# Mutating a minibinder against a Streptomyces protein

The target, a mycothiol-dependent maleylpyruvate isomerase metal-binding domain-containing protein: MSTTPVTAFAGVIDTIAHLVEAVEEERWSAPTPCTDWNVQQLVDHLVAGQHTFAVAMGAQPPLPAPDPAPEALKKTFRTSAAALVAAFEGPGALERTVRAPIGEVPGAVALHLQTIEHLMHGWDLARAIGQKALFDEATVERETEFARGLTAQLPSGPGAPFAPSRTAPEDAPALDRLAALLGRDITE

The 91-residue starting binder: MKKEEEKKNLYKNHYKIYLAIEELYANPEDFKKLSEEEKLKFAEEILSLREEAFPNNESVQEYLAKLKKGGYKSADDLLNKLDMIFFFRME

This is the structural model for those sequences.
């Protein structure tokens, strides 16, 4: 049975929230595959994106605290993500034109962007804390196909919006294939 | 000690970035009314905040160069690419 796009996103959120809740005190400062961000900064980036997209969808979520304690991020992540899920569930939300980082798009495209964002950084977070991100395979496959279309429209090379896509074995896990598509080195 | 100050400064810079871009996402119709020059100034402000947060990031420096040399189709195109780089790209 198919899952609605918003339900799929909520499932991805729940998986990430469990990963965030599993972060131990000494791991918040650990490096991630994102060279600019340690674990705490990666989670803060996800919260920032949830806020930004909720605003784009017409919600008025409270601003994240400028200097949150790491343990507070566990609750903040769920609160911020719930506000975004609720915004996507609103009447006409997926058909409404909203401003996203790639320009004016239907809310449904904004939902894809946020789902891809969370899948990609879920991979990053899981690696940084020594765990596995177990997302619904069908959801990962669908978002990978959407991401393939997106990256094909964008310039590549130095200074491009995405790092150059890498190849992955066809028998690699679906999440690894998405990570490689978006420029991650899956061999590490 | 320096490591803790760097963390606090990074969070402050993310907060400034949130405040700067909130207008774009909350009030897109008002943003559309801006002239090309006003939009480019907004792009410059966003890029300056990102440079402050990530002073050695190659993508930030590349987009500063694009802004100066006119290496973009329009201010909207530049802003879209800038936001995509900093929301999605990982190196």
């Amino acid at each position: 049975m198919s899952t609605t796009p918003v339900t799929a996103f909520a499932g991805v959120i729940d998986t990430i929230a469990h990963l965030v809740e599993a972060v131990e005190e000494e791991r918040w400062s650990a490096p991630t595959p994102c060279t600019d961000w340690n674990v705490q900064q990666l989670v803060d980036h996800l919260v920032a994106g949830q806020h930004t997209f909720a605003v784009a969808m017409g919600a008025q979520p409270p601003l994240p605290a400028p200097d949150p304690a790491p343990e507070a991020l566990k609750k903040t992540f769920r609160t911020s993500a719930a506000a975004l899920v609720a915004a996507f569930e609103g009447p006409g939300a997926l058909e409404r034109t909203v401003r996203a980082p790639i320009g004016e798009v239907p809310g449904a495209v904004a939902l894809h962007l946020q789902t891809i964002e969370h899948l990609m950084h879920g991979w990053d977070l899981a690696r940084a804390i020594g765990q596995k991100a177990l997302f619904d395979e069908a959801t990962v496959e669908r978002e990978t196909e959407f991401a393939r279309g997106l990256t094909a429209q964008l310039p590549s090379g130095p200074g491009a919006p995405f790092a150059p896509s890498r190849t992955a074995p066809e028998d690699a896990p679906a999440l690894d294939r998405l990570a490689a598509l978006l420029g991650r080195d899956i061999t590490e | 000690m320096k490591k803790e100050e760097e963390k606090k400064n990074l969070y402050k810079n993310h907060y400034k970035i949130y405040l700067a871009i909130e207008e774009l996402y909350a009030n897109p119709e008002d943003f559309k009314k801006l002239s090309e020059e006003e939009k480019l100034k907004f792009a410059e402000e966003i890029l300056s905040l990102r440079e402050e947060a990530f002073p050695n990031n190659e993508s930030v420096q590349e987009y500063l160069a694009k802004l100066k040399k006119g290496g973009y189709k329009s201010a909207d195109d530049l802003l879209n690419k800038l936001d995509m780089i900093f929301f999605f790209r990982m190196e």

The site spans the target's helical surface from Gln41 to Ala56 and nearby loops, including those bearing Asp36, Pro66, Pro101 and Pro161. The binder meets it mainly through helices 1 and 5 and its C-terminal tail. All structures and binding effects here are computed, not measured. Each trial mutates the parent, the best design so far, and is compared with it.

## Trial 1: Y15R/K32I

Binder Tyr15 rests on target Pro66, and binder Lys32 forms a salt bridge with target Glu104. The pair is predicted to be harmful and is dropped. No reliable pose emerges, but losing either the ring packing or the charge pair could be responsible.

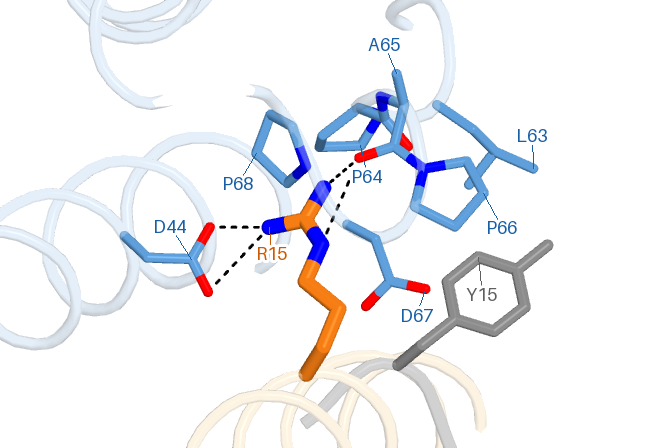
Y15R near target Pro64 to Asp67, with the old side chain gray, the new one orange and target residues blue. Here and below, any dashes link polar atoms that lie close in one sampled model; the text counts only contacts that most of the models share.

## Trial 2: Y25N/Y63A

Binder Tyr25 lies against target Thr52, Ala56 and Arg99 to Pro101, while binder Tyr63 grazes target Gly159. The modelled interface deteriorates sharply, and the binder cannot be placed with confidence. Asparagine is probably too small and polar to replace Tyr25, though Y63A may contribute.

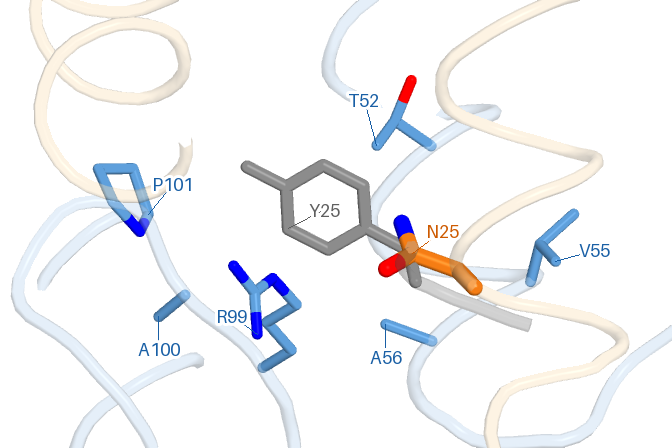
Y25N near target Thr52, Ala56, Arg99 and Pro101.

## Trial 3: I21F/Y25Q

Binder Tyr25 changes again, along with Ile21, which only brushes target Thr52. These mutations are expected to reduce affinity, so the parent stays. The pose is uncertain, but glutamine also lacks a broad ring to cover this patch.

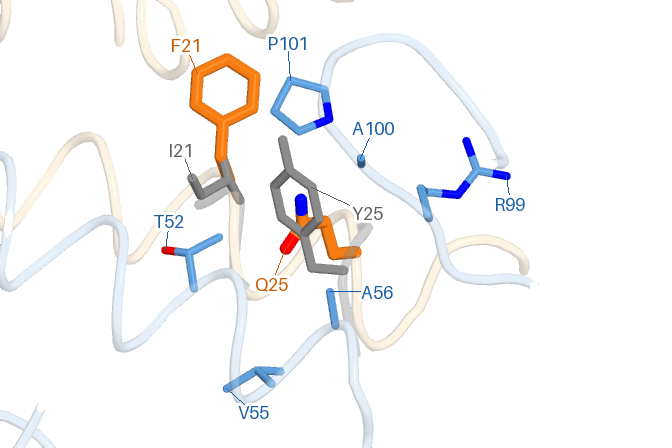
Y25Q and I21F near target Thr52, Ala56 and Pro101.

## Trial 4: Y15R/M90Q

Y15R again removes the ring from target Pro66, now paired with a change at binder Met90, which skims target Cys34. The combination is predicted to be harmless, without displacing the parent. Arg15 and Gln90 hydrogen-bond to the target backbone at Ala65 and Ala160, respectively, while binder Arg89 leaves Ala160 to Phe162. This casts suspicion on K32I in trial 1, unless Gln90 is compensating here.

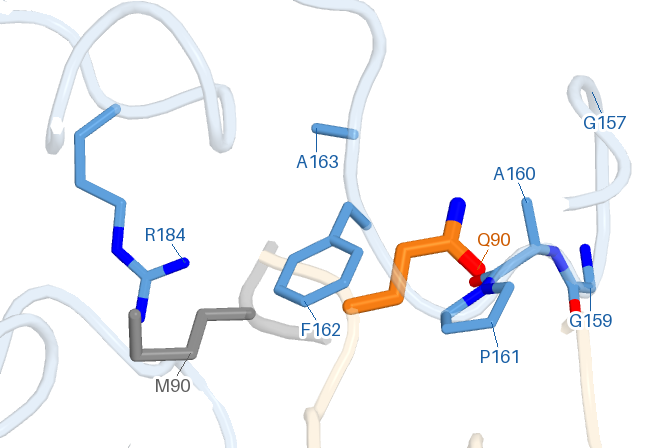
M90Q near target Ala160, Pro161 and Phe162.

## Trial 5: P28K/R89N

Binder Pro28 has slight contact with target Arg99. Binder Arg89 hydrogen-bonds to the backbone of target Ala160 and packs against Pro161 and Phe162. The result is computed to be strongly unfavorable and is discarded. With no dependable pose, the cause is unclear, although Lys28 might repel target Arg99.

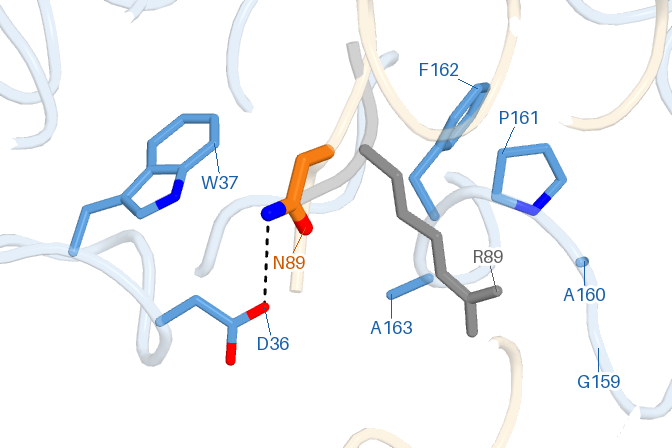
R89N near target Ala160, Pro161 and Phe162.

## Trial 6: K12E/R89M

Binder Arg89 is replaced together with Lys12, which grazes target Pro66. Affinity is expected to stay about the same, and the parent remains. Glu12 finds no lasting contact, while Met89 settles against target Asp36 and Trp37. Arginine's original contacts therefore seem dispensable.

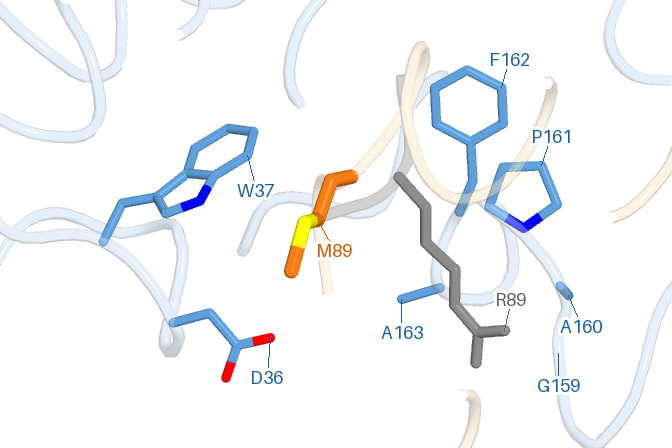
R89M with target Asp36, Trp37 and Ala160 to Phe162.

## Trial 7: D83Y/R89V

Binder Asp83 sits against target Pro101, and Arg89 against Ala160 to Phe162. Changing both is predicted to be harmful, so neither mutation is kept. No convincing pose results; tyrosine may crowd Pro101, but valine's share is unknown.

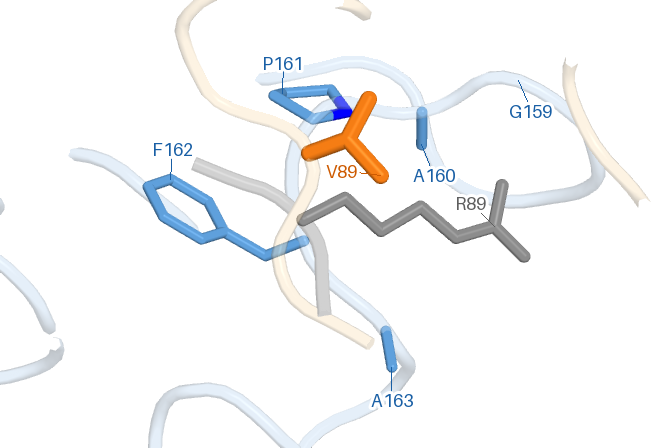
R89V near target Ala160, Pro161 and Phe162.

## Trial 8: K7T/N80L

Binder Lys7 lightly touches target Ser29 and Asn38, and binder Asn80 hydrogen-bonds to target Arg99. The modelled interface improves greatly, making this the new parent. Thr7 stays peripheral, while Leu80 and binder Phe88 now pack against target Ile102. A nonpolar side chain plausibly suits this hydrophobic loop, although the two mutations are not tested separately.

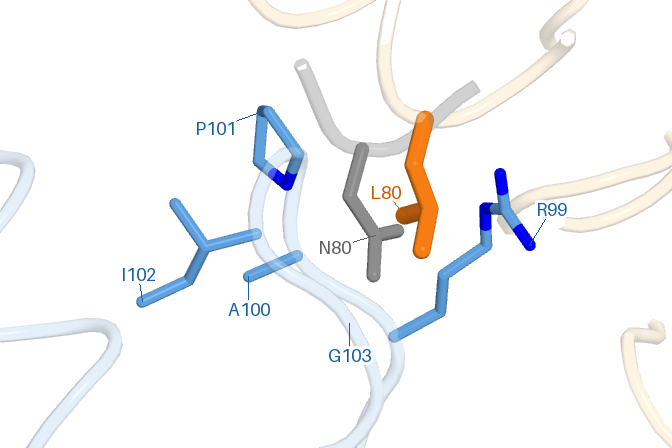
N80L beside target Arg99 to Gly103.

## Trial 9: Y18A/R89G

In this parent, binder Tyr18 contacts target Ala48, His51 and Pro64, and binder Arg89 leans on target Trp37. Trimming both is expected to reduce affinity severely, and the parent stands. The pose becomes unreliable. Alanine may leave a gap where the ring covered the target helix, though glycine could also loosen the tail.

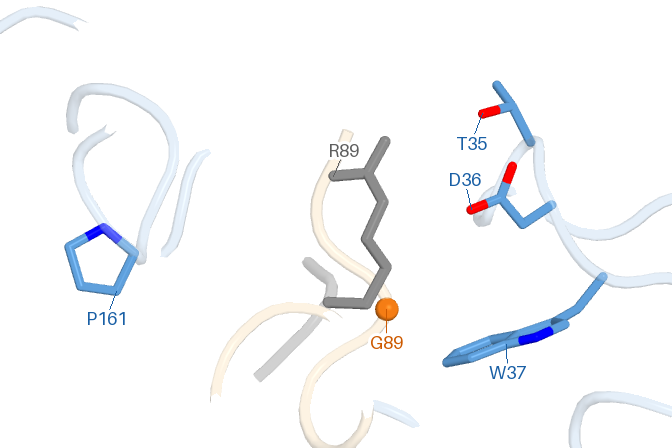
R89G near target Asp36 and Trp37.

## Trial 10: Y25M/F86Y

Binder Tyr25 still bridges the target's Thr52 helix and Pro101 loop, while binder Phe86 brushes target Trp37 and His45. This pair is computed to be highly unfavorable and is set aside. It yields no trustworthy pose. Even nonpolar methionine may be a poor substitute for the flat ring, although every Tyr25 replacement comes with a second mutation.

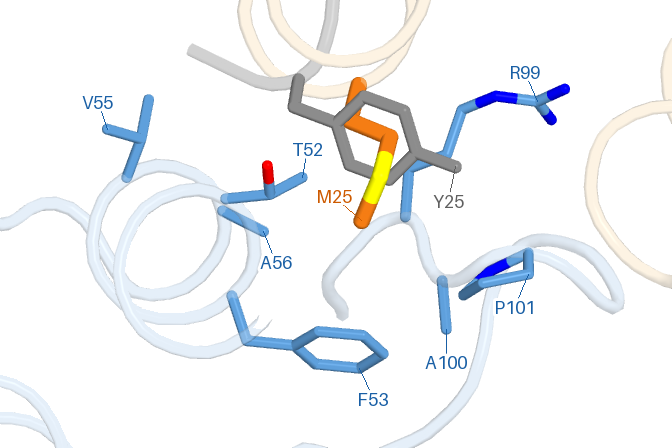
Y25M near target Thr52, Phe53, Ala56 and Pro101.

## Trial 11: K8R/D83E

Binder Lys8 has no steady target contact. Binder Asp83 now forms a salt bridge with target Arg99 while resting on Pro101. The mutations are predicted to be helpful, and both carry forward. Arg8 just reaches target Asp67, Glu83 keeps both interactions, and binder Glu22 gains packing on target Thr52. Longer side chains may reach opposite charges more comfortably, but the contacts hardly explain the gain.

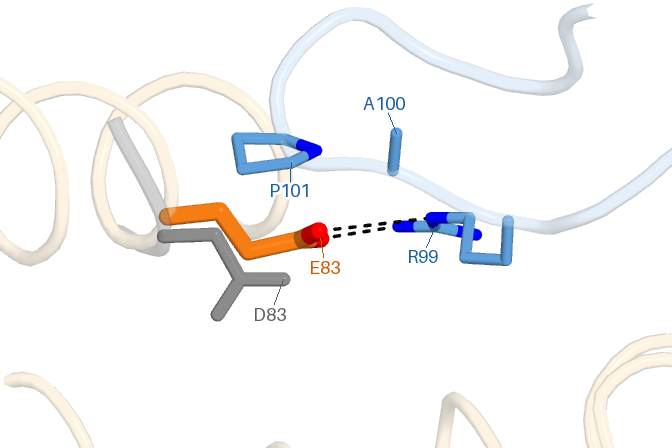
D83E beside target Arg99 and Pro101.

## Trial 12: L10K/E22L

Binder Leu10 no longer makes a consistent contact. Binder Glu22 hydrogen-bonds to target His51 and packs against it, Thr52 and Val55. These changes are expected to enhance affinity and give the next parent. Lys10 grazes target Asp36 and Gln41, Leu22 packs on His51 and Val55, and binder Tyr11 gains a hydrogen bond to the backbone of target Asp67. Leucine may suit nonpolar Val55 better than a carboxylate does, though Lys10 could share the credit.

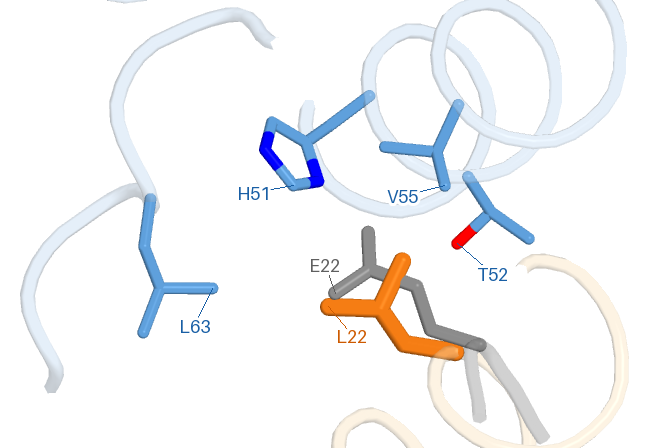
E22L beside target His51, Thr52 and Val55.

## Trial 13: L19M/F87L

Binder Leu19 touches target Leu63. Binder Phe87 packs on target Thr52, Phe53 and Pro101 and makes a backbone hydrogen bond with His45. The modelled interface deteriorates markedly, so the parent is retained. Met19 keeps its contact, but Leu87 loses Phe53 and the His45 bond, and binder Tyr11 loses its hydrogen bonds. The smaller leucine probably underfills this space, making F87L the likelier cause.

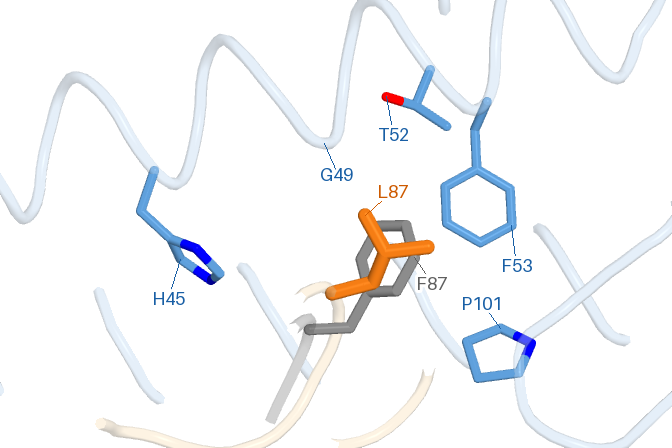
F87L among target His45, Thr52, Phe53 and Pro101.

## Trial 14: Y11I/R89G

Binder Tyr11 packs on target Asp44, Pro66 and Asp67, hydrogen-bonding to Asp44 and the Asp67 backbone. Binder Arg89 now rests on target Cys34. The pair is computed to be neutral and is not adopted. Ile11 packs on target Gln41 and Asp67, and Gly89 barely reaches Trp37. A new hydrogen bond from binder His14 to target His45 may offset the losses. Glycine's tolerance here points toward Y18A as the problem in trial 9.

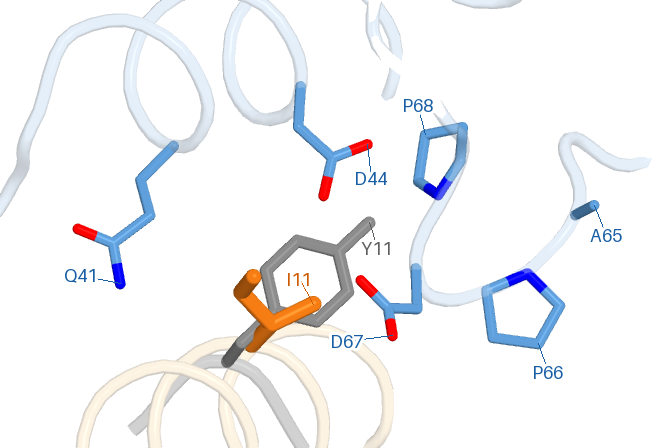
Y11I near target Gln41, Asp44, Pro66 and Asp67.

## Trial 15: F54M/E91L

Binder Phe54 lies against target Asp36, and terminal Glu91 skims target Thr35, Pro161 and Ala163. The mutations are predicted to be harmless but no help, leaving the parent in place. Met54 makes no steady contact and Leu91 only grazes Thr35, suggesting that both positions contribute little.

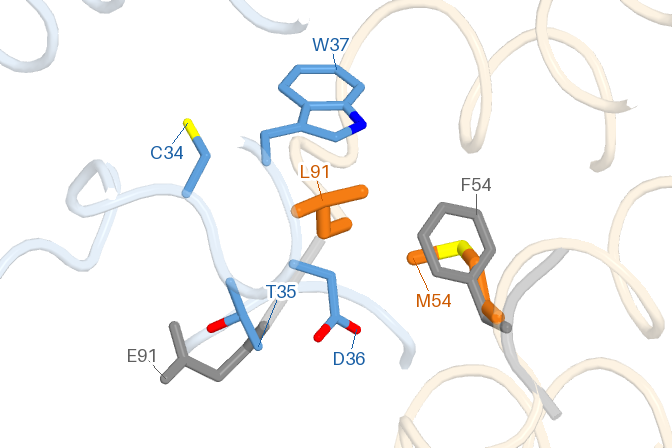
E91L and F54M near target Cys34 to Trp37, with the old binder laid onto the new pose.

## What the target wants

The best design comes from trial 12 and carries K7T/K8R/L10K/E22L/N80L/D83E. It has a confidently modelled interface and is predicted to bind far better than the start.

Its sequence: MKKEEETRNKYKNHYKIYLAILELYANPEDFKKLSEEEKLKFAEEILSLREEAFPNNESVQEYLAKLKKGGYKSADDLLLKLEMIFFFRME

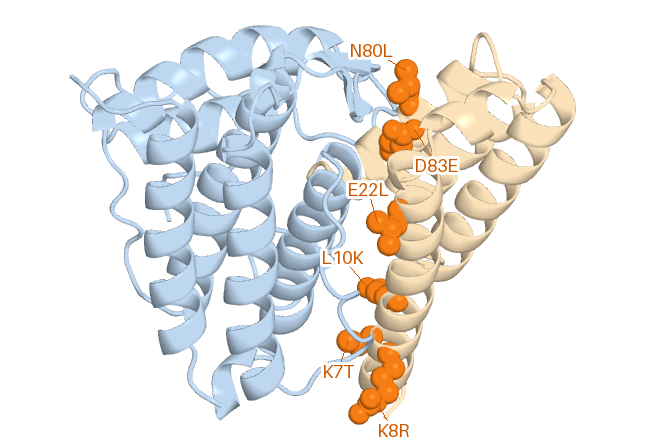
The final complex, with the target pale blue, the binder pale orange and the side chains that differ from the start as orange spheres.

The predictions favor an aromatic core: binder Tyr18 against target Ala48 and His51, and binder Tyr25 and Phe87 between the target's Thr52 helix and Pro101 loop. Around it, they favor nonpolar side chains, with binder Leu22 at target Val55 and Leu80 at Pro101. Binder Met84 and Phe88, never mutated, extend this packing. The favored charge pairs are an acid at binder position 83 facing target Arg99 and, more tentatively, binder Lys32 facing target Glu104.

Binder positions 11, 15, 54 and 89 to 91 each accept at least one substitution with little predicted change. Because every trial pairs two mutations, these assignments remain inferences. The clearest things to avoid are shrinking the rings at 18, 25 and 87 and, less certainly, putting a bulky aromatic at 83.